User: The target is Peptidase S9 prolyl oligopeptidase catalytic domain-containing protein, from Kyrpidia tusciae.

Target sequence: MRWRARDNRSVEEPVLPLVKALHEQGVASLLFDFRNSGESEKDITSIGQFEKGDLLSAIDYAKSLGYKQIGLIGFSMGAATALMAAPEVNHLRFLVADSPFADLESYLRDHLSIWSGLPNFPFTPLIMGEIPLVTGVDPSNVKPIEAIKQVRDLPVLLIHAVNDDKIPSVNSVRLKETSGSAKTELWMTPGDRHLGSYLQDPHEYVKKVTDFAVSHF

Starting binder: MIILNFKLGKGKSYTYKSKDEIIELDFDVSKFKAKRFIPAYEDKKGEIRLAEFERIDGEVKLIKVS

Predicted structure:
């Protein structure tokens, strides 16, 4: 199923219901969309749009205005970015990460052959070598699994569809097992789609995420 | 996608005009360094909308409202 407003970089299906529920609880939302063409993880240029620096700047600005209660909700690449930023944010109140990868380098190696239809040797090493040149991001430096080790005393909700057809749910299992925060929870949902946890039960998803966020402000 | 969440305060209101709509935000969008960002706001009818802003040539411009 395609997003109804996808031609406008739609954020409607999982995000707008969350934003509405959070607003009803007095929580403002500012969204950052890293997708280059609306086709996340399928487009190598979107991999290079890890806007951690922009996210950290936005957090610093919000704090300068007196908004000291800050939380993050990230999806897919955004989940990985939020995890990478979390150790650098003082007094972050919560983090929700839906369908993250644990290690960008490993993820690309597992995925590039499938996408390209080419043998891993010699094509995967060649493509991996070009990624930093094209994107400005060295995949060997993008390791949510290492970042989550540094997290302490932070409520983290990891969400993953069990049979995610793009980012295997074992990535969230590894993140849960590695997390430095004892307040890390893993919610595995039924489903076989990437970012499919919302689609399984939209009302339950919104309620659980909203309750998690609000309870930790 | 990343959603930055923060607790609403009773602060200043910053007004932005689109073609047929007045948008009020709790913060000054020109202070964000990001190239593109999408604050959520409540319109006059009480509906939550998304306003897309983009920094073009150092200026923050309202691109669309959905």
């Amino acid at each position: 199923m395609r997003w109804r407003a996808r031609d406008n970089r739609s954020v409607e299906e999982p995000v707008l219901p969350l934003v509405k529920a959070l607003h009803e609880q007095g929580v403002a939302s500012l969204l950052f969309d890293f997708r280059n063409s609306g086709e996340s993880e399928k487009d190598i240029t979107s991999i290079g749009q890890f806007e951690k620096g922009d996210l950290l700047s936005a957090i610093d600005y919000a704090k300068s205005l007196g908004y000291k209660q800050i939380g993050l909700i990230g999806f897919s690449m955004g989940a990985a970015t939020a995890l990478m930023a979390a150790p650098e944010v003082n007094h972050l109140r919560f983090l929700v990460a839906d369908s993250p990868f644990a290690d960008l380098e490993s993820y690309l190696r597992d995925h590039l052959s499938i996408w390209s239809g080419l043998p891993n040797f010699p094509f995967t090493p060649l493509i991996m070598g070009e990624i930093p040149l094209v994107t400005g991001v060295d995949p060997s430096n993008v390791k949510p699994i290492e970042a989550i080790k540094q997290v302490r005393d932070l409520p983290v909700l990891l969400i993953h569809a069990v049979n995610d057809d793009k980012i295997p749910s074992v990535n969230s299992v590894r993140l849960k097992e590695t997390s430095g925060s004892a307040k890390t929870e893993l919610w595995m949902t039924p489903g076989d789609r990437h970012l499919g946890s919302y689609l399984q039960d939209p009302h339950e998803y919104v309620k659980k995420v909203t309750d998690f966020a609000v309870s930790h402000f | 996608m990343i959603i930055l969440n923060f607790k609403l305060g009773k602060g200043k209101s910053y007004t932005y005009k689109s073609k047929d709509e007045i948008i009020e935000l709790d913060f000054d969008v020109s202070k964000f360094k990001a190239k593109r960002f999408i604050p959520a706001y409540e319109d006059k009818k009480g509906e939550i909308r998304l306003a897309e802003f983009e920094r073009i040539d150092g200026e923050v411009k309202l691109i669309k409202v959905s």

All structures and binding changes here come from computed predictions for each variant, not from measurements.

The first step changes the binder's Leu8 to Met and Lys31 to Gln. Leu8 touches the target's Gly26 and Ala28, and Lys31 its Tyr61. Does this help, hurt or make no difference?

Advisor: It is predicted to help, and becomes the working design. Met8 keeps the old contacts and adds the target's His23 and Val27, while Gln31 stays against Tyr61. Methionine's longer reach may explain the gain, though neither replacement is tried alone.

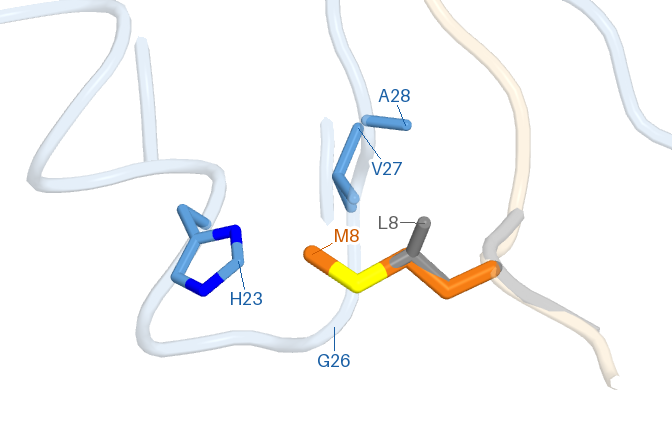
Leu8 to Met, with the old side chain gray, the new one orange, and target His23, Gly26, Val27 and Ala28 blue. Only one of the repeated predictions is pictured each time, with dashes for its possible hydrogen bonds; the text goes by what most predictions agree on, which may be fewer bonds.

User: Next come Phe32 to His and Glu42 to Ile. Binder Phe32 lies against target Leu30, Ala58 and Tyr61, and Glu42 hydrogen-bonds to target His23. Would you estimate that binding strengthens, weakens or holds?

Advisor: It weakens greatly, by this estimate. His32 loses Leu30, and Ile42 touches His23 without the hydrogen bond. A polar ring on a greasy patch and the missing bond could both contribute.

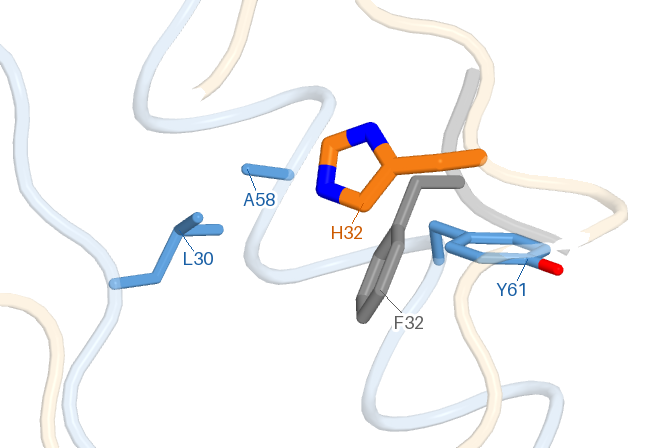
Phe32 to His near target Leu30, Ala58 and Tyr61, with the old binder overlaid on the new pose.

User: Binder Lys33 grazes target Asp54 and Ser57, and Lys35 grazes Asp54. Do Lys33 to Tyr and Lys35 to Arg make a weaker binder?

Advisor: Yes, a much weaker one in the prediction. Tyr33 only brushes Asp54, and Arg35 brushes target Asn36. Such marginal contacts don't explain the drop.

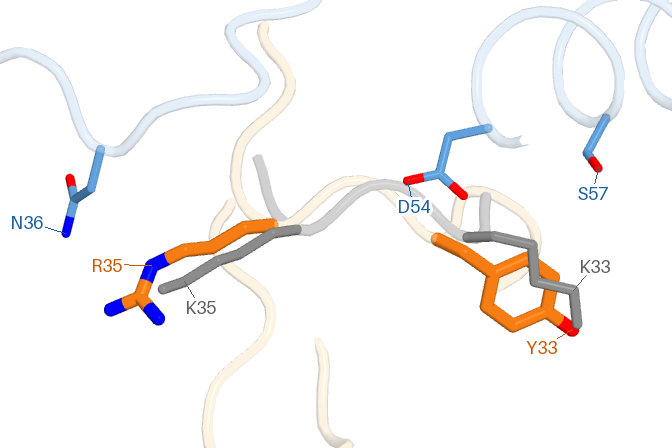
Lys33 to Tyr and Lys35 to Arg near target Asn36, Asp54 and Ser57.

User: Binder Leu4, in the first strand, nestles among target Leu30, Phe32, Ala58, Ile59 and Leu72, while Ile38 touches target Leu31. Are Leu4 to Ile and Ile38 to Val favourable?

Advisor: No, they are predicted to be very unfavourable. Backbone hydrogen bonds survive, but Ile4 trades Ile59 for target Leu55, and Val38 no longer packs against Leu31. Side-chain shape and reach seem to matter even among similar hydrophobic residues.

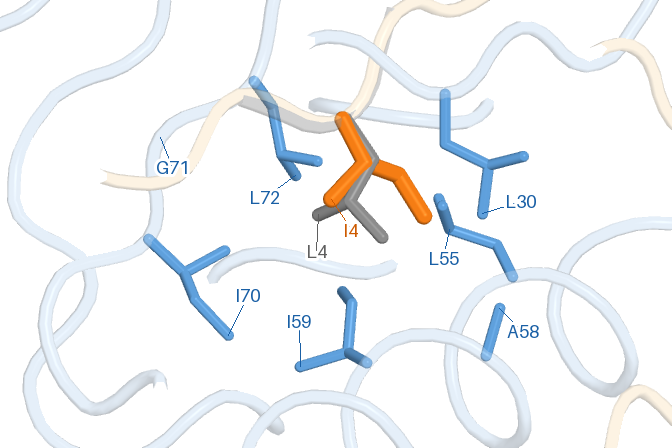
Leu4 to Ile among target Leu30, Leu55, Ala58, Ile59 and Leu72.

User: Binder Ile2 fits against target Phe34, Leu55, Gly78 and Thr81, and Met8 covers target His23 and Gly26 to Ala28. How do you rate Ile2 to Lys with Met8 to Pro?

Advisor: The pair hurts predicted binding badly, leaving no reliable placement for the binder. Lysine would bring charge into a largely nonpolar pocket, and proline lacks the backbone NH for ordinary strand pairing. Either could be responsible.

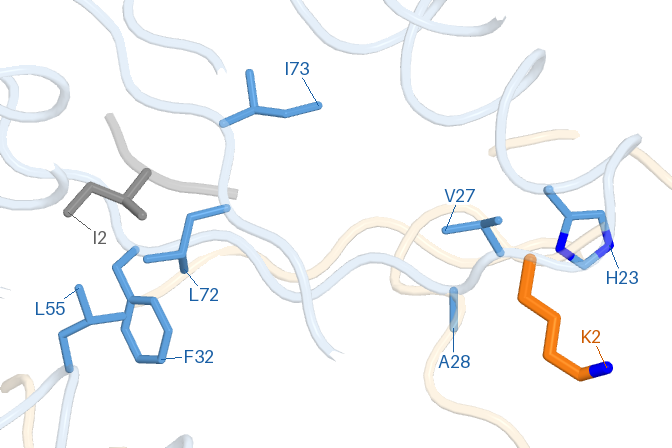
Ile2 to Lys overlaid on the earlier pose, with target Phe32, Leu55, Leu72 and Ile73.

User: What is your estimate for the same Ile2 to Lys, now with Lys7 to Phe? Binder Lys7 rests on target Gln69 and Phe217.

Advisor: Binding weakens sharply, by this estimate, and the arrangement is again uncertain. The shared Lys2 is the natural suspect, although both of its companions could also do harm.

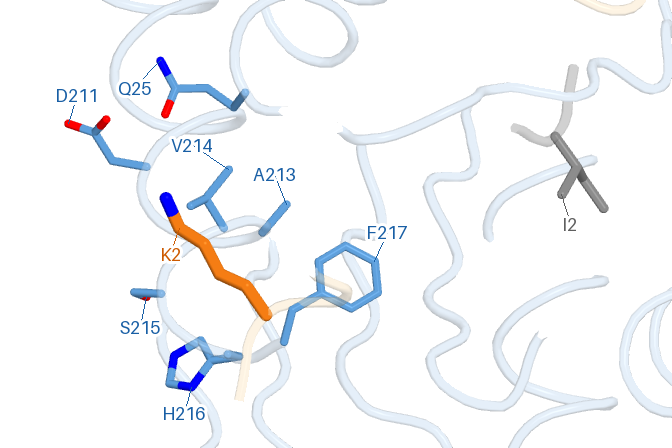
Ile2 to Lys overlaid on the earlier pose, with target Gln25, Val214 and Phe217 among the residues drawn.

User: Binder Ile3 pairs its backbone with target Ile73 and touches Ser29, Leu31 and Phe75. Leu4 pairs with target Leu30. Do Ile3 to Pro and Leu4 to Ile weaken binding?

Advisor: Yes, predicted binding is far weaker, with no trustworthy model of the complex. Proline probably disrupts a strand that bonds to the target along both edges, though Ile4 may share the blame.

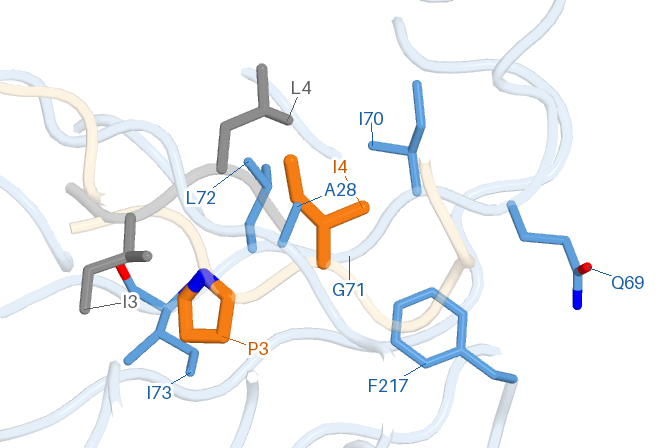
Ile3 to Pro and Leu4 to Ile overlaid on the earlier pose, near target Gly71, Leu72 and Ile73.

User: Is Phe32 to Met with Lys35 to Glu a favourable change? In the binder's loop, Phe32 still touches target Leu30, Ala58 and Tyr61, and Lys35 skims Asp54.

Advisor: Yes, it is predicted to be favourable, and becomes the working design. Met32 keeps Leu30 and Ala58, gives up Tyr61 and reaches the target's own Phe32. Glu35 still only skims Asp54. A flexible hydrophobic chain may fit this patch better, but the credit belongs to the pair.

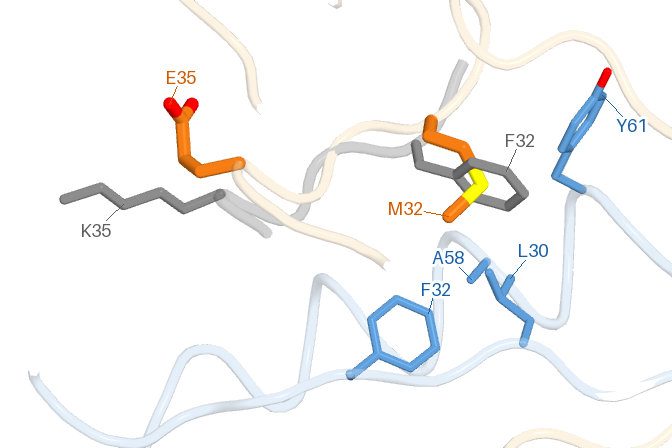
Phe32 to Met and Lys35 to Glu, with target Leu30, Phe32, Ala58 and Tyr61.

User: Binder Leu4 fills the hydrophobic pocket by target Leu30, and Phe6 lies on target Ala28 and Tyr67. Do Leu4 to Tyr and Phe6 to Tyr help, hurt or do neither?

Advisor: They hurt considerably in the prediction. The strand slides by two residues: Tyr4 takes Phe6's place at Ala28 and Tyr67, and Tyr6 moves to target Gly26. Tyrosine may be too large and polar for the leucine's pocket.

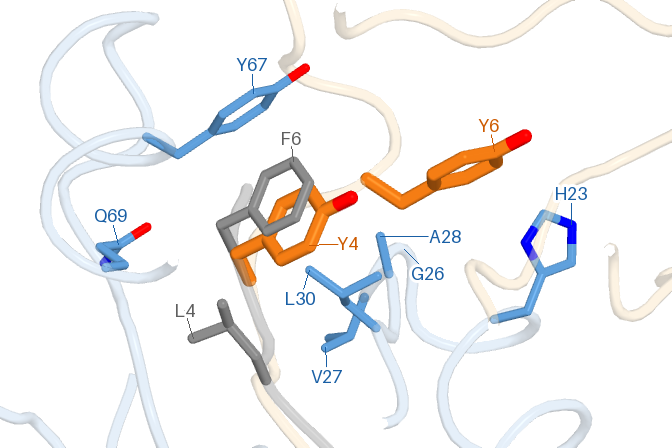
Leu4 to Tyr and Phe6 to Tyr near target Gly26, Ala28 and Tyr67, with the old binder overlaid on the new pose.

User: Binder Met1 touches target Arg9, Val15, Leu31, Asp33 and Phe75, and Leu4 occupies its usual pocket. What do you expect from Met1 to Leu with Leu4 to Ala?

Advisor: Expected binding is much weaker, and the binder's position is unresolved. Alanine would leave the pocket largely empty, and leucine may not match methionine's reach.

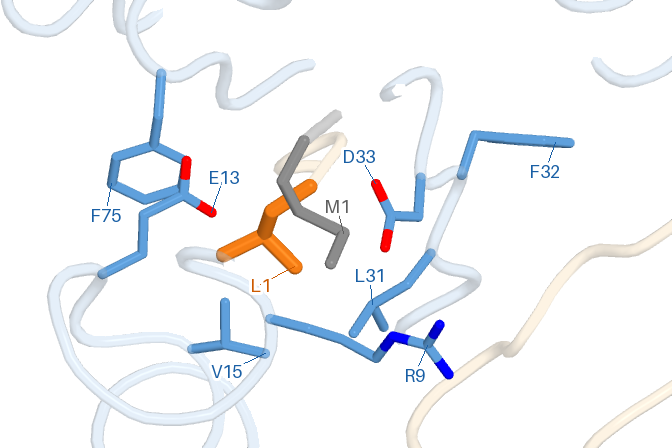
Met1 to Leu overlaid on the earlier pose, near target Arg9, Val15, Leu31, Asp33 and Phe75.

User: Binder Ala40 pairs its backbone with target Ser29, and Glu42 hydrogen-bonds to target His23. Do Ala40 to Leu and Glu42 to Arg give a weaker binder?

Advisor: Yes, far weaker as modelled. Leu40 touches target Val19, Ser29 and Leu31 but loses the backbone bond. Arg42 still bonds to His23 without packing against it. Extra bulk may be prying the strands apart.

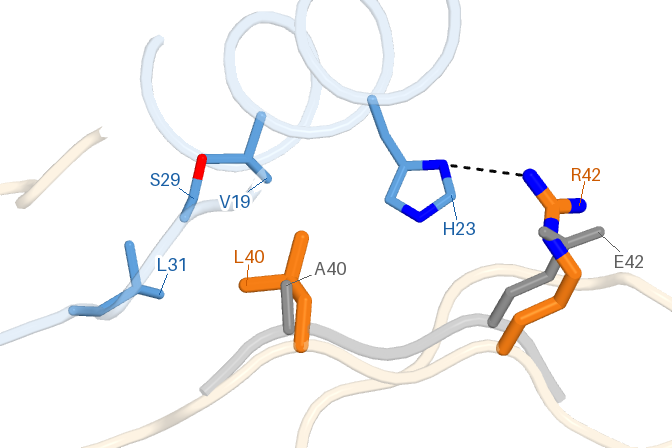
Ala40 to Leu and Glu42 to Arg near target Val19, His23, Ser29 and Leu31.

User: Binder Asn5 hydrogen-bonds to target Ser29 and touches Val27 and Phe94, while Lys7 lies along target Gln69 and Phe217. Are Asn5 to Gln and Lys7 to Tyr favourable?

Advisor: No, the prediction is strongly unfavourable. Gln5 adds target Leu22 and Ile73 but loses the Ser29 bond. Tyr7 spreads onto target Gly26 and Val27, while binder Met8 loses Val27. The added contacts apparently cannot replace the original fit.

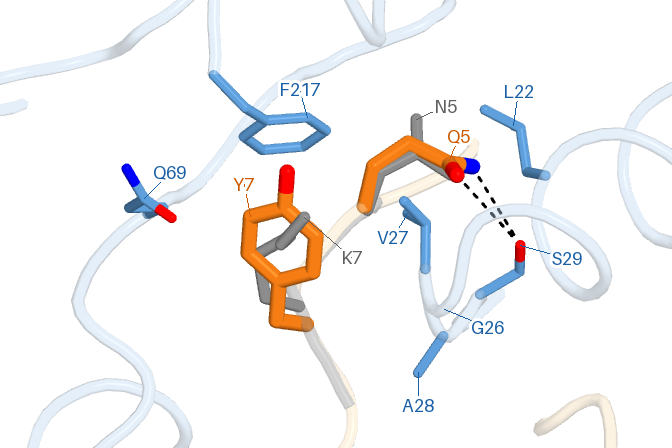
Asn5 to Gln and Lys7 to Tyr near target Leu22, Val27, Ser29, Gln69 and Phe217.

User: How do you rate Phe6 to Leu with Ile38 to Thr? Binder Phe6 contacts target Ala28 and Tyr67, and Ile38 contacts target Leu31.

Advisor: They hurt predicted binding, plainly but not drastically. Leu6 keeps Tyr67 and swaps its packing on Ala28 for target Ala62 and Ile70. Thr38, like valine earlier, keeps its backbone bond but loses the packing on Leu31, suggesting that shorter side chains fall short here.

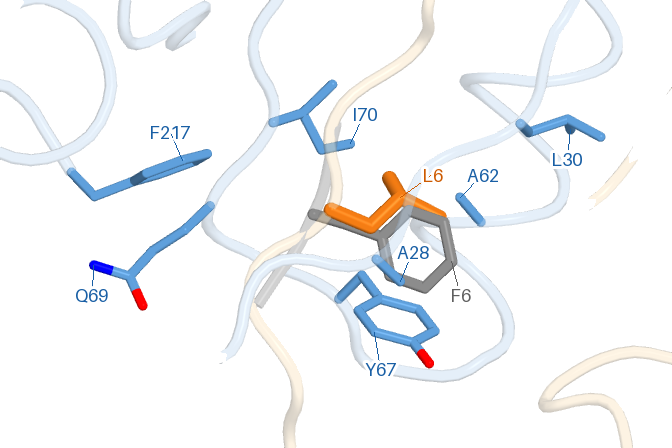
Phe6 to Leu near target Ala28, Ala62, Tyr67 and Ile70.

User: Binder Ile2 reaches target Phe34, Leu55, Gly78 and Thr81, and Lys7 meets target Gln69 and Phe217. Would Ile2 to Val with Lys7 to Val strengthen, weaken or preserve binding?

Advisor: It weakens binding greatly, by this estimate. Val2 loses Thr81, while Val7 keeps lysine's partners. An underfilled pocket may contribute, but so small a change in contacts hardly explains the size of the loss.

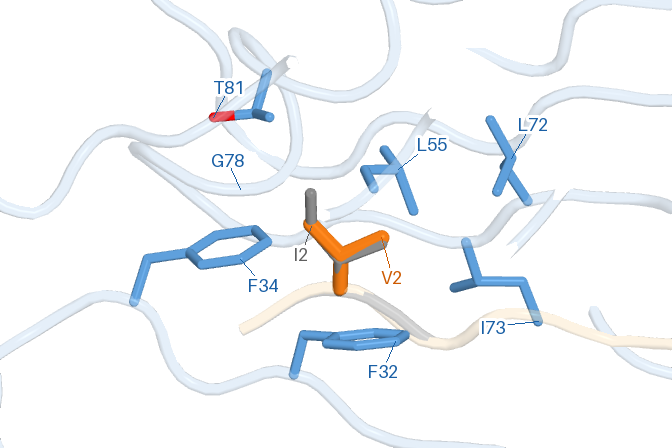
Ile2 to Val near target Phe34, Leu55, Gly78 and Thr81.

User: Binder Phe6 sits on target Ala28 and Tyr67, and Met32 on target Leu30, Phe32 and Ala58. Do Phe6 to Arg and Met32 to Leu make a weaker binder?

Advisor: Yes, much weaker by prediction. The first strand slips out of register again, and Arg6 just grazes Tyr67, with no backbone bond to Ala28. Leu32 loses Leu30, as histidine did. Charge may be unwelcome where the phenyl ring lay.

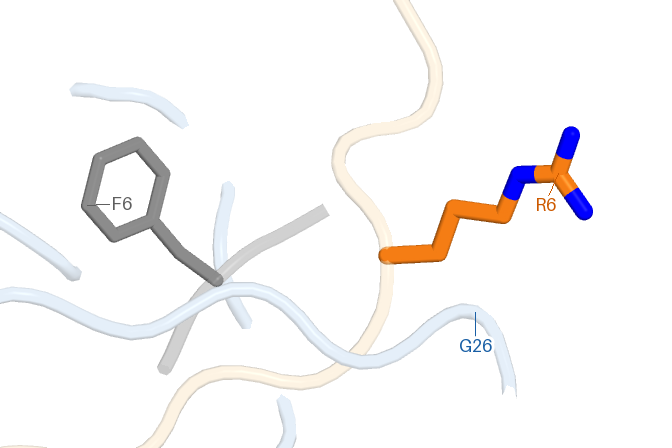
Phe6 to Arg near target Gly26, with the old binder overlaid on the new pose.

User: Binder Asp28 makes a backbone hydrogen bond to target Tyr61, and Leu50 touches target Leu31. Are Asp28 to Val and Leu50 to Ala favourable?

Advisor: No, they are computed to be highly unfavourable, and no dependable binding arrangement emerges. Alanine would remove hydrophobic cover from Leu31, and valine might reshape the binder's loop, but the cause is uncertain.

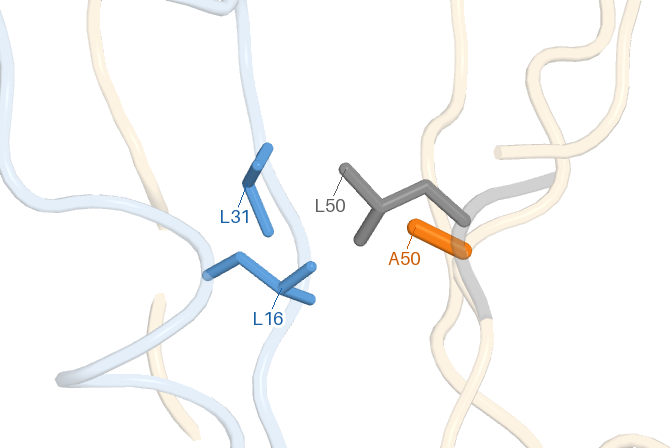
Leu50 to Ala overlaid on the earlier pose, near target Leu16 and Leu31.

User: Binder Phe27 touches target Leu30 and Tyr61, and Arg36 sits near the similarly charged target Arg4 and Arg9. Do Phe27 to Tyr and Arg36 to Leu help, hurt or do neither?

Advisor: They hurt predicted binding severely. Leu36 removes the charge repulsion but only brushes target Phe32 and Asp33. Tyr27 loses Leu30, and binder Met32 loses target Phe32. Looser hydrophobic packing may outweigh any electrostatic relief.

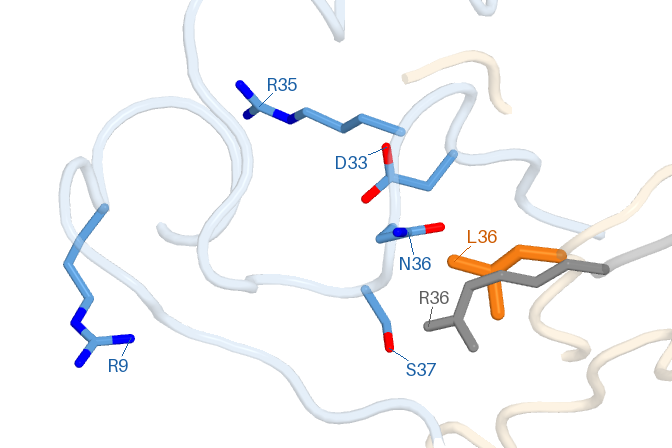
Arg36 to Leu near target Arg9, Asp33 and Asn36.

User: Which design is best overall, and what does this target want?

Advisor: The best carries Leu8 to Met, Lys31 to Gln, Phe32 to Met and Lys35 to Glu. Its predicted binding is far better than the starting binder's, with a confidently modelled interface.

Final binder: MIILNFKMGKGKSYTYKSKDEIIELDFDVSQMKAERFIPAYEDKKGEIRLAEFERIDGEVKLIKVS

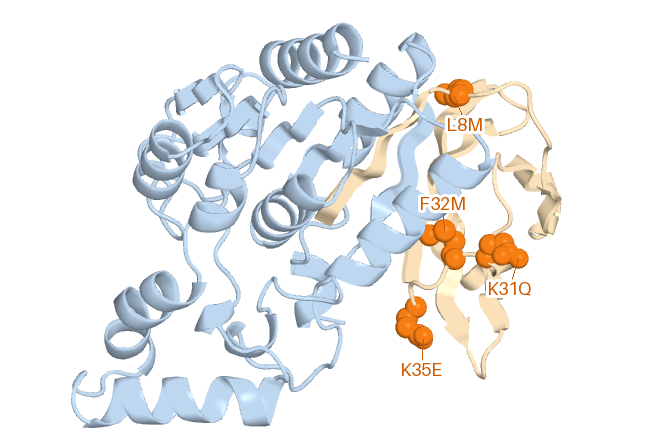
The final complex, with the target pale blue, the binder pale orange and the changed side chains as orange spheres.

The predictions favor a binder whose first strand slots between two target strands, pairing with Gly26 to Phe32 on one side and Gln69 to Phe75 on the other. That strand does best with hydrophobic Met1, Ile2, Ile3, Leu4 and Phe6, a short polar Asn5 bonding to target Ser29, and long, flexible Lys7 and Met8.

Elsewhere on the binder, they favor hydrophobic Phe27 and Met32 over target Leu30, full-sized Ile38 and Leu50 over target Leu31, a small Ala40 that allows backbone pairing, and Glu42 bonding to target His23.

Since replacements come in pairs, individual preferences remain inferences. The predictions argue against proline in the first strand, charge at binder positions 2 and 6, reshaping Leu4, shortening the hydrophobic anchors, and adding bulk at the expense of hydrogen bonds.